# Fitting a nanobody to a GLPGLI family protein

This site poses a problem of mixed chemistry. Aromatic and aliphatic side chains from the target's helices, strands and loops lie among arginines, lysines and glutamates, so a binder has to cover greasy surface while accommodating the charges beside it. The target is a GLPGLI family protein from Lutibacter, possibly a single domain of it, and the binder is a 117-residue nanobody. All structures and binding effects here are model predictions, and experiments might show otherwise.

Target sequence: MRYLKTLLLISIVLITFISQSTYSQNINGQIVYSAEFNMDNSKSLSMDSDKLLYILSFSSNESIFKKQDVLVNENDKKLGLVTIFAGNGIFYSNVKANERINQKEYYGELFLVDYPLIKWELTQEEKIIGKYSCLKATAVKYFKNRKGITKEREVVAWYTTEIPVNFGPKEYDNLPGLILELQEGNLTFSALKIELNLDSLVINKPIEGKKVSSEEYENIVKKLTQDFMKKHQNN

Starting nanobody: QVQLQESGGGLVQAGGSLRLSCAASGSISDFPVLGWYRQAPGKQRELVAVIYLIKTSYADSVKGRFTISRDNAKNTVYLQMDSLRPEDTAVYYCNAADALHYEDSYWGQGTQVTVSS

The two are predicted to dock like this:
């Protein structure tokens, strides 16, 4: 008797997924996010140039995420906390080809970094963002600090199944809906504008740079940072 | 645990200059992100100047007047402030941060700068 109730629930969920999958196969669009850096999780650290715009362009199978100011040379020269921690890199995802690439620069060298699939914990917590009903998901990212100690960073995403694509800011994808708000430590992305059904949408996979895994990239960055700091210690 | 201590603040007339120093109890070469911030009365703390590795950047309000620098051998970050204006009056803080994880960062206690007209 216990397994019969479970089988009925599984059947209902499967029917729902089939219906939703049929409606979602041809979705494309763009979403503009504002990015903000918060020192204490309750207030923005104020600097006029520290609020930047990022664009996610997506189709059913592909997405590209980049800073809007990449198209404006003057803003590329400005260094702020959002730029340091959100970056000027390009994130590309192709669900069908199982590709997740972050093209980014460090110390004058360009890399194509494979990034791993995010393991989300889905919750039932809800809120409204704009006209969209959103659900909360959480993840934990692990990193090693400069002393080699493993640290954790909580990631919180609010996504809407009303736009049933698997994409979001940066490496944050693999939810059953478009991410409208993402908090990664002190960095927050918030949806400003969503446009769907764009006929002129073009998504170009980034191809320039040294191909590395995420782990290889972190080791390279650590090594280059250490060498740079040792070289400048005697100035 | 790193401790930062600012010094060099004080009262100065408009058009004058000050040099702030931020001395660290640990090596500042461990922190690729070094910054000066300020907080005027009733306002939120704002970024004034930042060094990220070899790159520097400044708030628009101070660009051309302020210069951030570091001396790793002396374990010190500096803010040279020239052509001071009354609106530069604030408590100035230094911060040292890891490049990937701001959670590994430290603040100084602050030094008061007062610019009289």
């Amino acid at each position: 008797m216990r397994y019969l109730k479970t089988l009925l629930l599984i059947s209902i969920v499967l029917i729902t997924f089939i219906s939703q999958s049929t409606y979602s196969q041809n979705i494309n669009g763009q979403i503009v996010y504002s990015a903000e850096f918060n020192m204490d999780n309750s207030k923005s650290l104020s600097m006029d140039s520290d609020k930047l715009l990022y664009i996610l362009s997506f189709s059913s199978n592909e997405s590209i995420f980049k800073k809007q100011d990449v198209l404006v040379n003057e803003n590329d020269k400005k260094l702020g906390l959002v730029t340091i921690f959100a970056g000027n890199g390009i994130f590309y995802s192709n669900v069908k080809a199982n590709e997740r690439i972050n093209q980014k620069e460090y110390y004058g060298e360009l890399f194509l970094v494979d990034y791993p699939l995010i393991k989300w914990e889905l919750t039932q917590e809800e809120k409204i963002i704009g006209k969209y009903s959103c659900l909360k998901a959480t993840a934990v990212k692990y990193f090693k600090n400069r002393k080699g100690i493993t640290k954790e960073r909580e990631v919180v995403a609010w996504y809407t199944t009303e736009i049933p694509v698997n994409f979001g800011p940066k490496e944050y994808d693999n939810l059953p809906g478009l991410i409208l708000e993402l908090q990664e430590g002190n960095l927050t992305f918030s949806a400003l504008k969503i446009e769907l059904n764009l006929d002129s949408l073009v998504i170009n996979k980034p191809i320039e740079g040294k191909k590395v895994s995420s782990e290889e990239y972190e080791n390279i960055v650590k090594k280059l940072t250490q060498d740079f700091m040792k070289k400048h210690q005697n100035n | 645990q790193v401790q930062l201590q600012e010094s060099g603040g004080g009262l100065v007339q408009a058009g004058g200059s000050l040099r702030l120093s931020c001395a660290a109890s640990g090596s500042i070469s461990d922190f690729p992100v070094l910054g000066w911030y300020r907080q005027a009365p009733g306002k939120q703390r704002e970024l004034v100047a930042v060094i990220y590795l070899i790159k520097t950047s400044y708030a628009d309000s101070v660009k051309g007047r302020f210069t951030i620098s570091r001396d790793n051998a002396k374990n010190t970050v500096y803010l040279q402030m020239d052509s001071l204006r009354p609106e530069d009056t604030a408590v100035y803080y230094c911060n040292a941060a890891d490049a990937l994880h701001y959670e590994d960062s430290y603040w100084g206690q602050g030094t008061q700068v007062t610019v009289s007209s």

Numbering runs sequentially along each chain, without an antibody scheme. Each mutant is made from the best design so far, the template, and compared with it.

## 1. S29E

The S29E mutant is predicted to associate with the target about as readily as the template. In CDR1, serine only grazes the target's helical M229, while glutamate rests against it. The extra reach brings no evident benefit, perhaps because the carboxylate finds no partner. The template keeps serine.

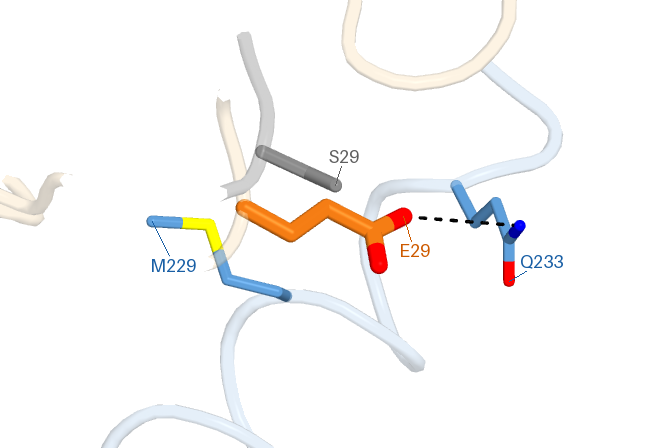
S29E near target M229 and Q233, with the old side chain gray, the new one orange and target residues blue. Here and below, any dashes link polar atoms that lie close in one sampled model; the text counts only contacts that most of the models share.

## 2. D98G

Benchmarked against the template, D98G ranks higher for predicted binding. This CDR3 position hardly reaches the target's F85 with either residue, and the differences appear elsewhere. Binder Y52 and A99 now meet target Y106, and binder L100 meets target Y217, although L100 loses its backbone hydrogen bond to target R153. Removing a charge near an aromatic surface, or freeing the backbone, may let the loop settle better. D98G joins the template.

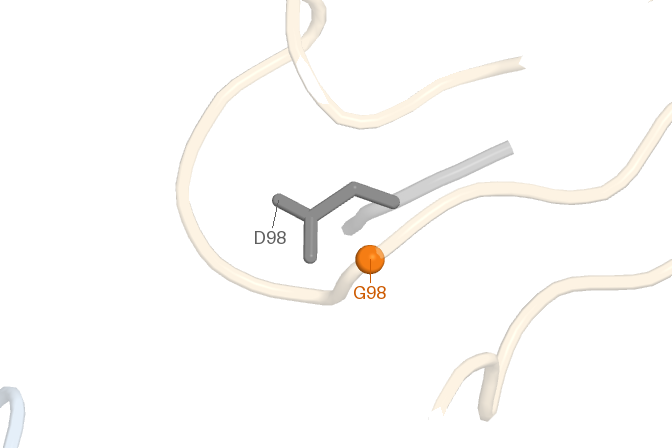
D98G, with no target residue close enough to be drawn.

## 3. I54H and E103L

Introducing I54H and E103L lowers the predicted affinity. In CDR2, histidine keeps isoleucine's contact with target F228 and adds Y107. In CDR3, leucine still lies against target F143 and R153, but cannot make glutamate's salt bridge to the arginine. That lost charge pair is a plausible cause, though the histidine may contribute. Neither change is kept.

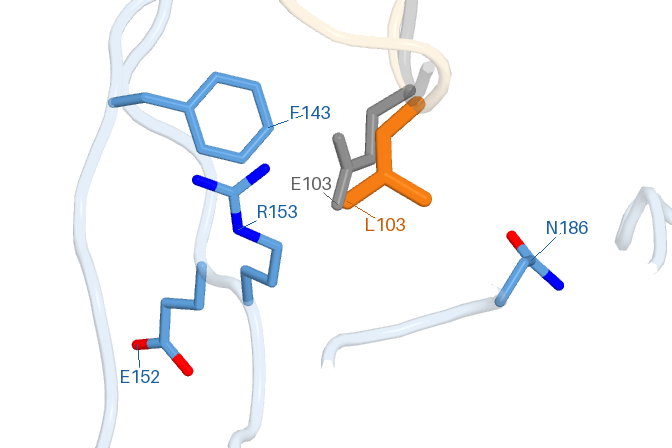
E103L beside target F143, E152, R153 and N186.

## 4. S29I

The nanobody with S29I is expected to bind less avidly than the template. Isoleucine retains the contact with target M229 and extends to K230, which looks reasonable locally. Farther away, binder R45 loses a backbone hydrogen bond with target S46 and binder Y52 leaves target Y106, while other contacts form. These exchanges do not clearly explain the decline. Serine stays.

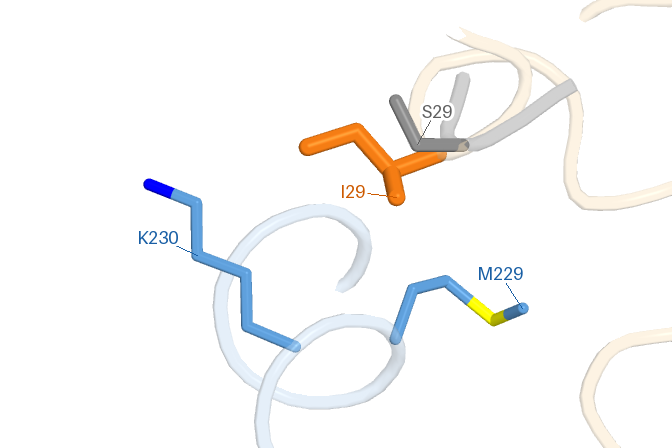
S29I alongside target M229 and K230.

## 5. K55E

With K55E, the modelled interaction is weaker than in the template. The CDR2 lysine lies against L79 in a target loop, whereas glutamate makes no lasting contact. Lysine's long hydrocarbon stem probably covers leucine better than a shorter acidic side chain can, though the charge reversal may also matter. The template keeps lysine.

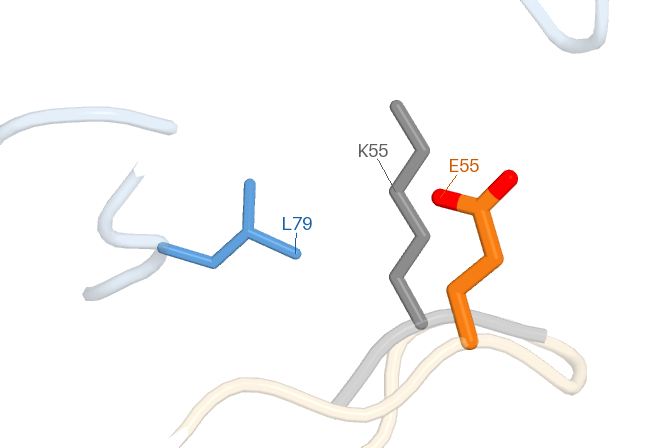
K55E next to target L79.

## 6. P32Y and H101W

The sequence containing P32Y and H101W is predicted to bind far more loosely. Proline in CDR1 sits against target T225, which tyrosine only brushes. Histidine in CDR3 touches target F143 and hydrogen-bonds to E218. Tryptophan instead occupies the target's F37, M39, F85 and N186 patch, much of which binder Y102 covers in the template. The pose shifts, and binder L53 leaves target F228. Either larger ring could be responsible, and both changes are dropped.

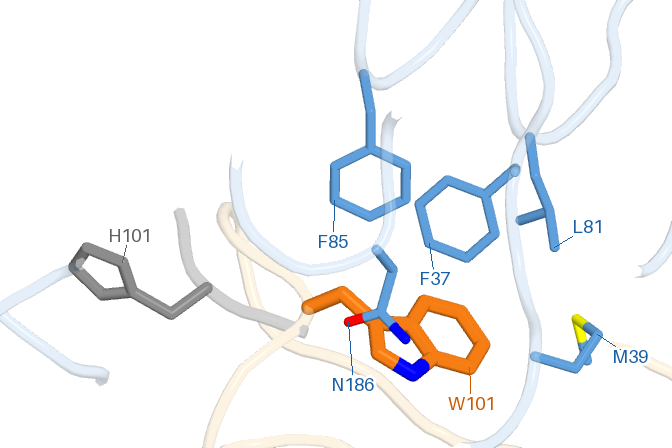
H101W with target F37, M39, L81, F85 and N186, the old binder laid onto the new pose.

## 7. H101W and Y102H

The mutant carrying H101W and Y102H is predicted to associate much less readily than the template. Again the pose moves, and tryptophan now lies by target K141, R153 and E184. Tyrosine at 102 contacts target F37 and F85 and hydrogen-bonds to the N186 backbone, but its replacement goes to F143 and E218, the former partners of binder H101. Binder E103 also loses its salt bridge. The loop seems to need its original arrangement of rings, although tryptophan is never tested alone. The template stands.

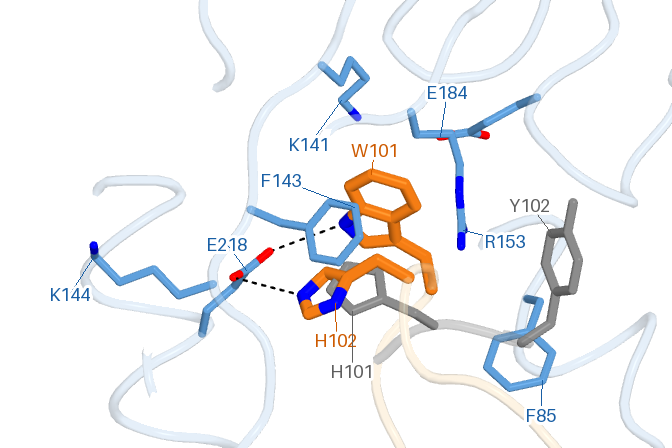
Y102H and H101W among target F85, K141, F143, K144, R153, E184 and E218, the old binder laid onto the new pose.

## 8. L53F and S57L

Set against the template, the mutant with L53F and S57L ranks far lower for predicted binding. Both changes are in CDR2. Phenylalanine keeps leucine's contacts with target Y106, Y107 and F228 and adds T225. Leucine at 57 still touches target L79, but lacks the hydroxyl that bonds to its backbone. Losing that bond or crowding the aromatic cluster could each be costly. Neither change is retained.

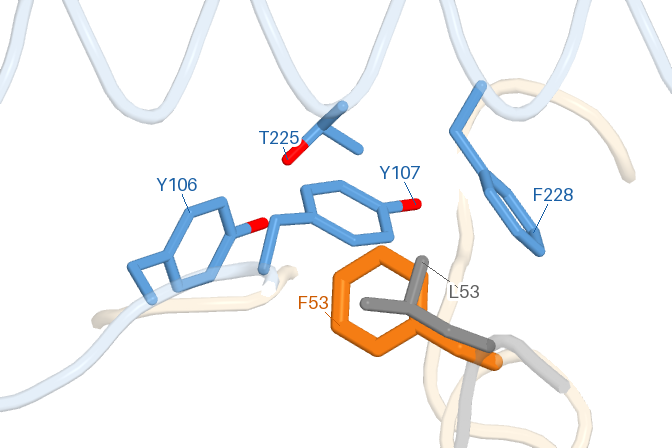
L53F among target Y106, Y107, T225 and F228.

## 9. Y52V and L100Q

Introducing Y52V and L100Q sharply lowers the predicted affinity. In the template, Y52 in CDR2 spans target L79, I84 and Y106, while L100 in CDR3 lies along the target helix at Y217, E218 and V221. The mutant cannot be placed reliably, so its contacts are unknown. Shrinking one side chain and making the other polar plausibly weakens two hydrophobic anchors at once. Both changes are discarded.

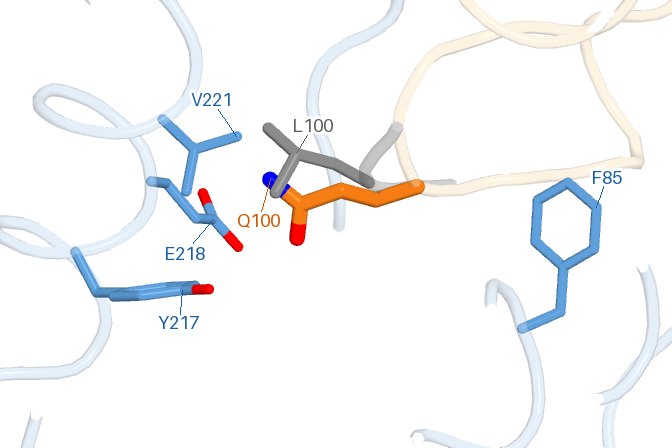
L100Q near target F85, Y217, E218 and V221.

## 10. N95S and E103L

With N95S and E103L, the nanobody is expected to bind far less avidly. N95, at the base of CDR3, makes only glancing contact with target L81, and leucine at 103 again removes the charge that pairs with target R153. No trustworthy pose emerges. The decline exceeds that of mutant 3, so N95 might help support the loop, but the pairing leaves this uncertain. The template is unchanged.

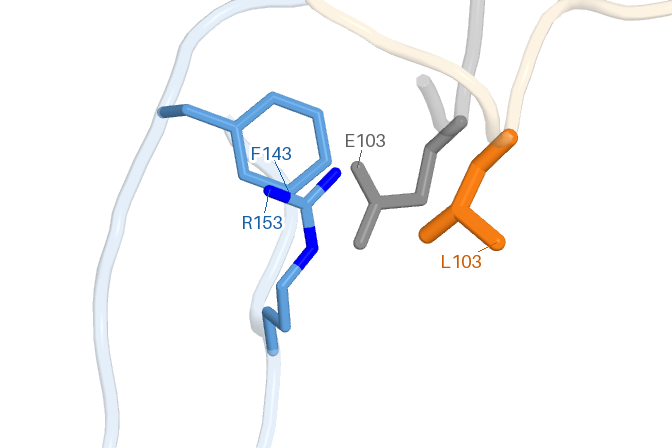
E103L beside target F143 and R153.

## 11. E103R

In the E103R mutant, the computed interaction is far weaker than in the template. The model finds no dependable placement. Arginine replaces an acid that pairs with R153 on a target strand, and would presumably repel that residue. This single change, consistent with both E103L mutants, argues for a negative charge here. Glutamate stays.

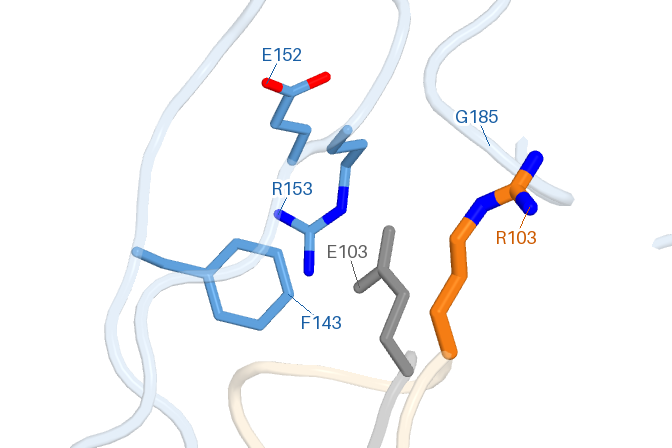
E103R near target F143, E152, R153 and G185.

## 12. F31L and I54F

The sequence containing F31L and I54F is predicted to bind more tightly. Leucine in CDR1 preserves the contact with target R146, which also gains a backbone hydrogen bond from binder S27 and a contact from the binder's own Y106. At 54, phenylalanine extends beyond target F228 to Y107 and H232. A broad nonpolar ring plausibly suits these neighbours better than isoleucine or the polar histidine of mutant 3, but neither change is isolated. Both enter the template.

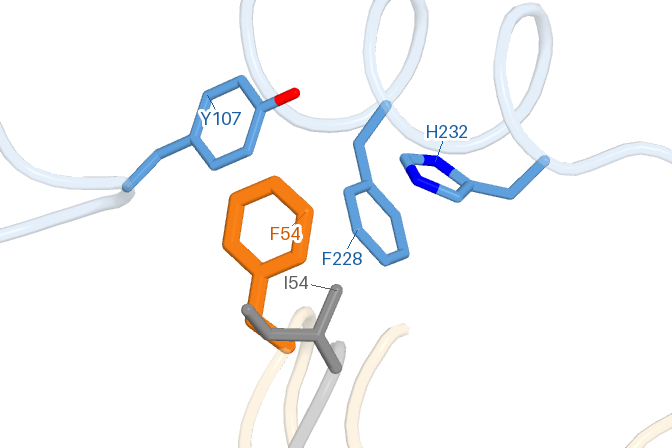
I54F with target Y107, F228 and H232.

## 13. S29I and V50I

Compared with the template, the mutant with S29I and V50I ranks higher for predicted binding. Serine here only skims target T225 and M229, whereas isoleucine lies along Q226, M229 and K230. At 50 in CDR2, isoleucine keeps valine's contact with target L79. The binder's framework also engages the target's tail, with R70 bonding backbone to backbone with N235 and N72 bonding to the M229 backbone. Since S29I alone is unfavorable in mutant 4, the gain may depend on V50I, on the changes from mutant 12, or on their combination. Both changes are carried forward.

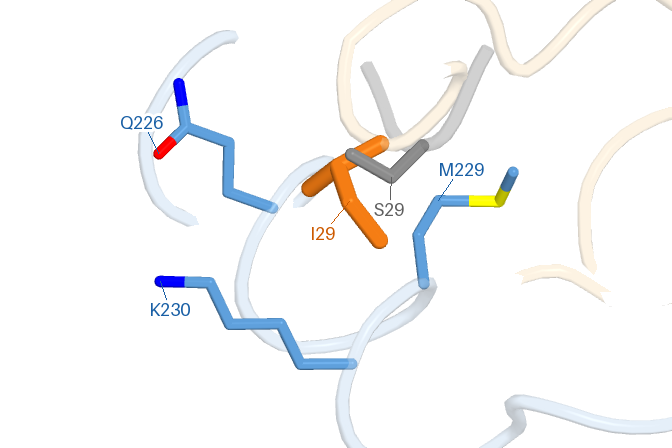
S29I alongside target Q226, M229 and K230.

## 14. I29R and S57G

Introducing I29R and S57G lowers the predicted affinity. Arginine gives up isoleucine's seat on the target helix and only grazes T225 and M229. Glycine loses both the contact and the hydrogen bond with target L79, and neighbouring binder Y58 loses its backbone bond to target K78. Either change could account for the result, though this is another decline accompanying loss of the serine hydroxyl. Neither is kept.

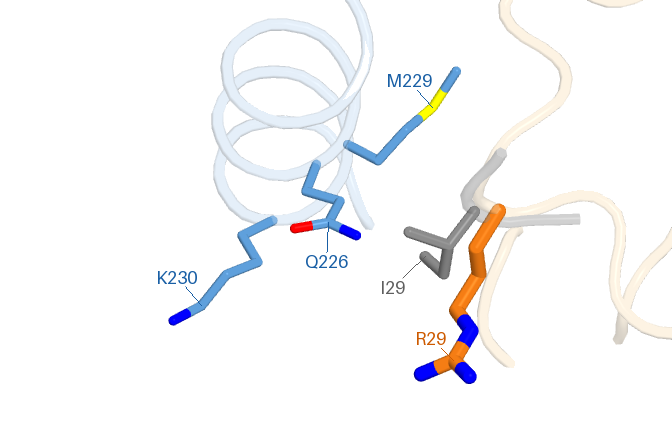
I29R near target Q226, M229 and K230.

## 15. L100V

The nanobody with L100V is expected to bind far less avidly than the template. Leucine reaches target E218, V221 and K222, while valine falls short of K222, and binder R70 loses its backbone bond with target N235. The penalty is large for so modest a contact difference. Valine's branching near the backbone may also disturb CDR3. Leucine stays.

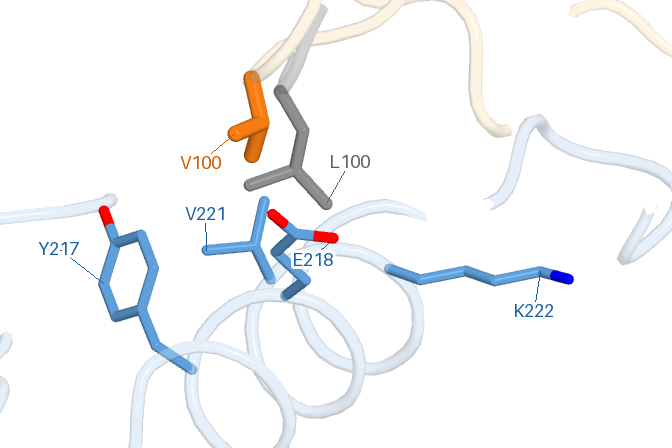
L100V beside target Y217, E218, V221 and K222.

## What the target wants

The best design is mutant 13, which carries S29I, F31L, V50I, I54F and D98G. Its predicted binding is far better than that of the starting nanobody, and its interface is modelled with confidence.

Final nanobody: QVQLQESGGGLVQAGGSLRLSCAASGSIIDLPVLGWYRQAPGKQRELVAIIYLFKTSYADSVKGRFTISRDNAKNTVYLQMDSLRPEDTAVYYCNAAGALHYEDSYWGQGTQVTVSS

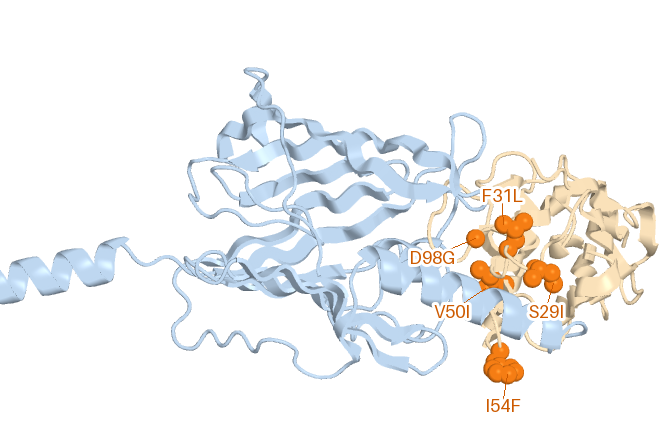
The final complex, with the target pale blue, the binder pale orange and side chains that differ from the start as orange spheres.

The predictions favor a CDR3 with glycine at 98, leucine at 100 against the target helix, and an acid at 103 facing target R153. These positions have the clearest support, because each is changed singly. Between them, binder H101 sits by target F143, and binder Y102 covers target F37, L81 and F85.

In CDR2, the predictions favor hydrophobic coverage, with Y52 on target I84 and with L53 and F54 in the target's Y106, Y107 and F228 cluster. Binder I50, K55 and S57 gather around target L79, the serine supplying a hydrogen bond to its backbone. In CDR1, D30 and L31 meet target R146, P32 meets T225, and I29 suits the helix around M229 in the final background. Apart from K55, these preferences rest on paired changes or on contacts alone.

The changes to avoid are removing or reversing the charge at 103, shortening leucine 100 and putting an acid at 55. Tryptophan at 101 and loss of the hydroxyl at 57 also warrant caution. Extra contact at one position does not by itself promise better predicted binding, and the same change can fare differently as the rest of the nanobody changes.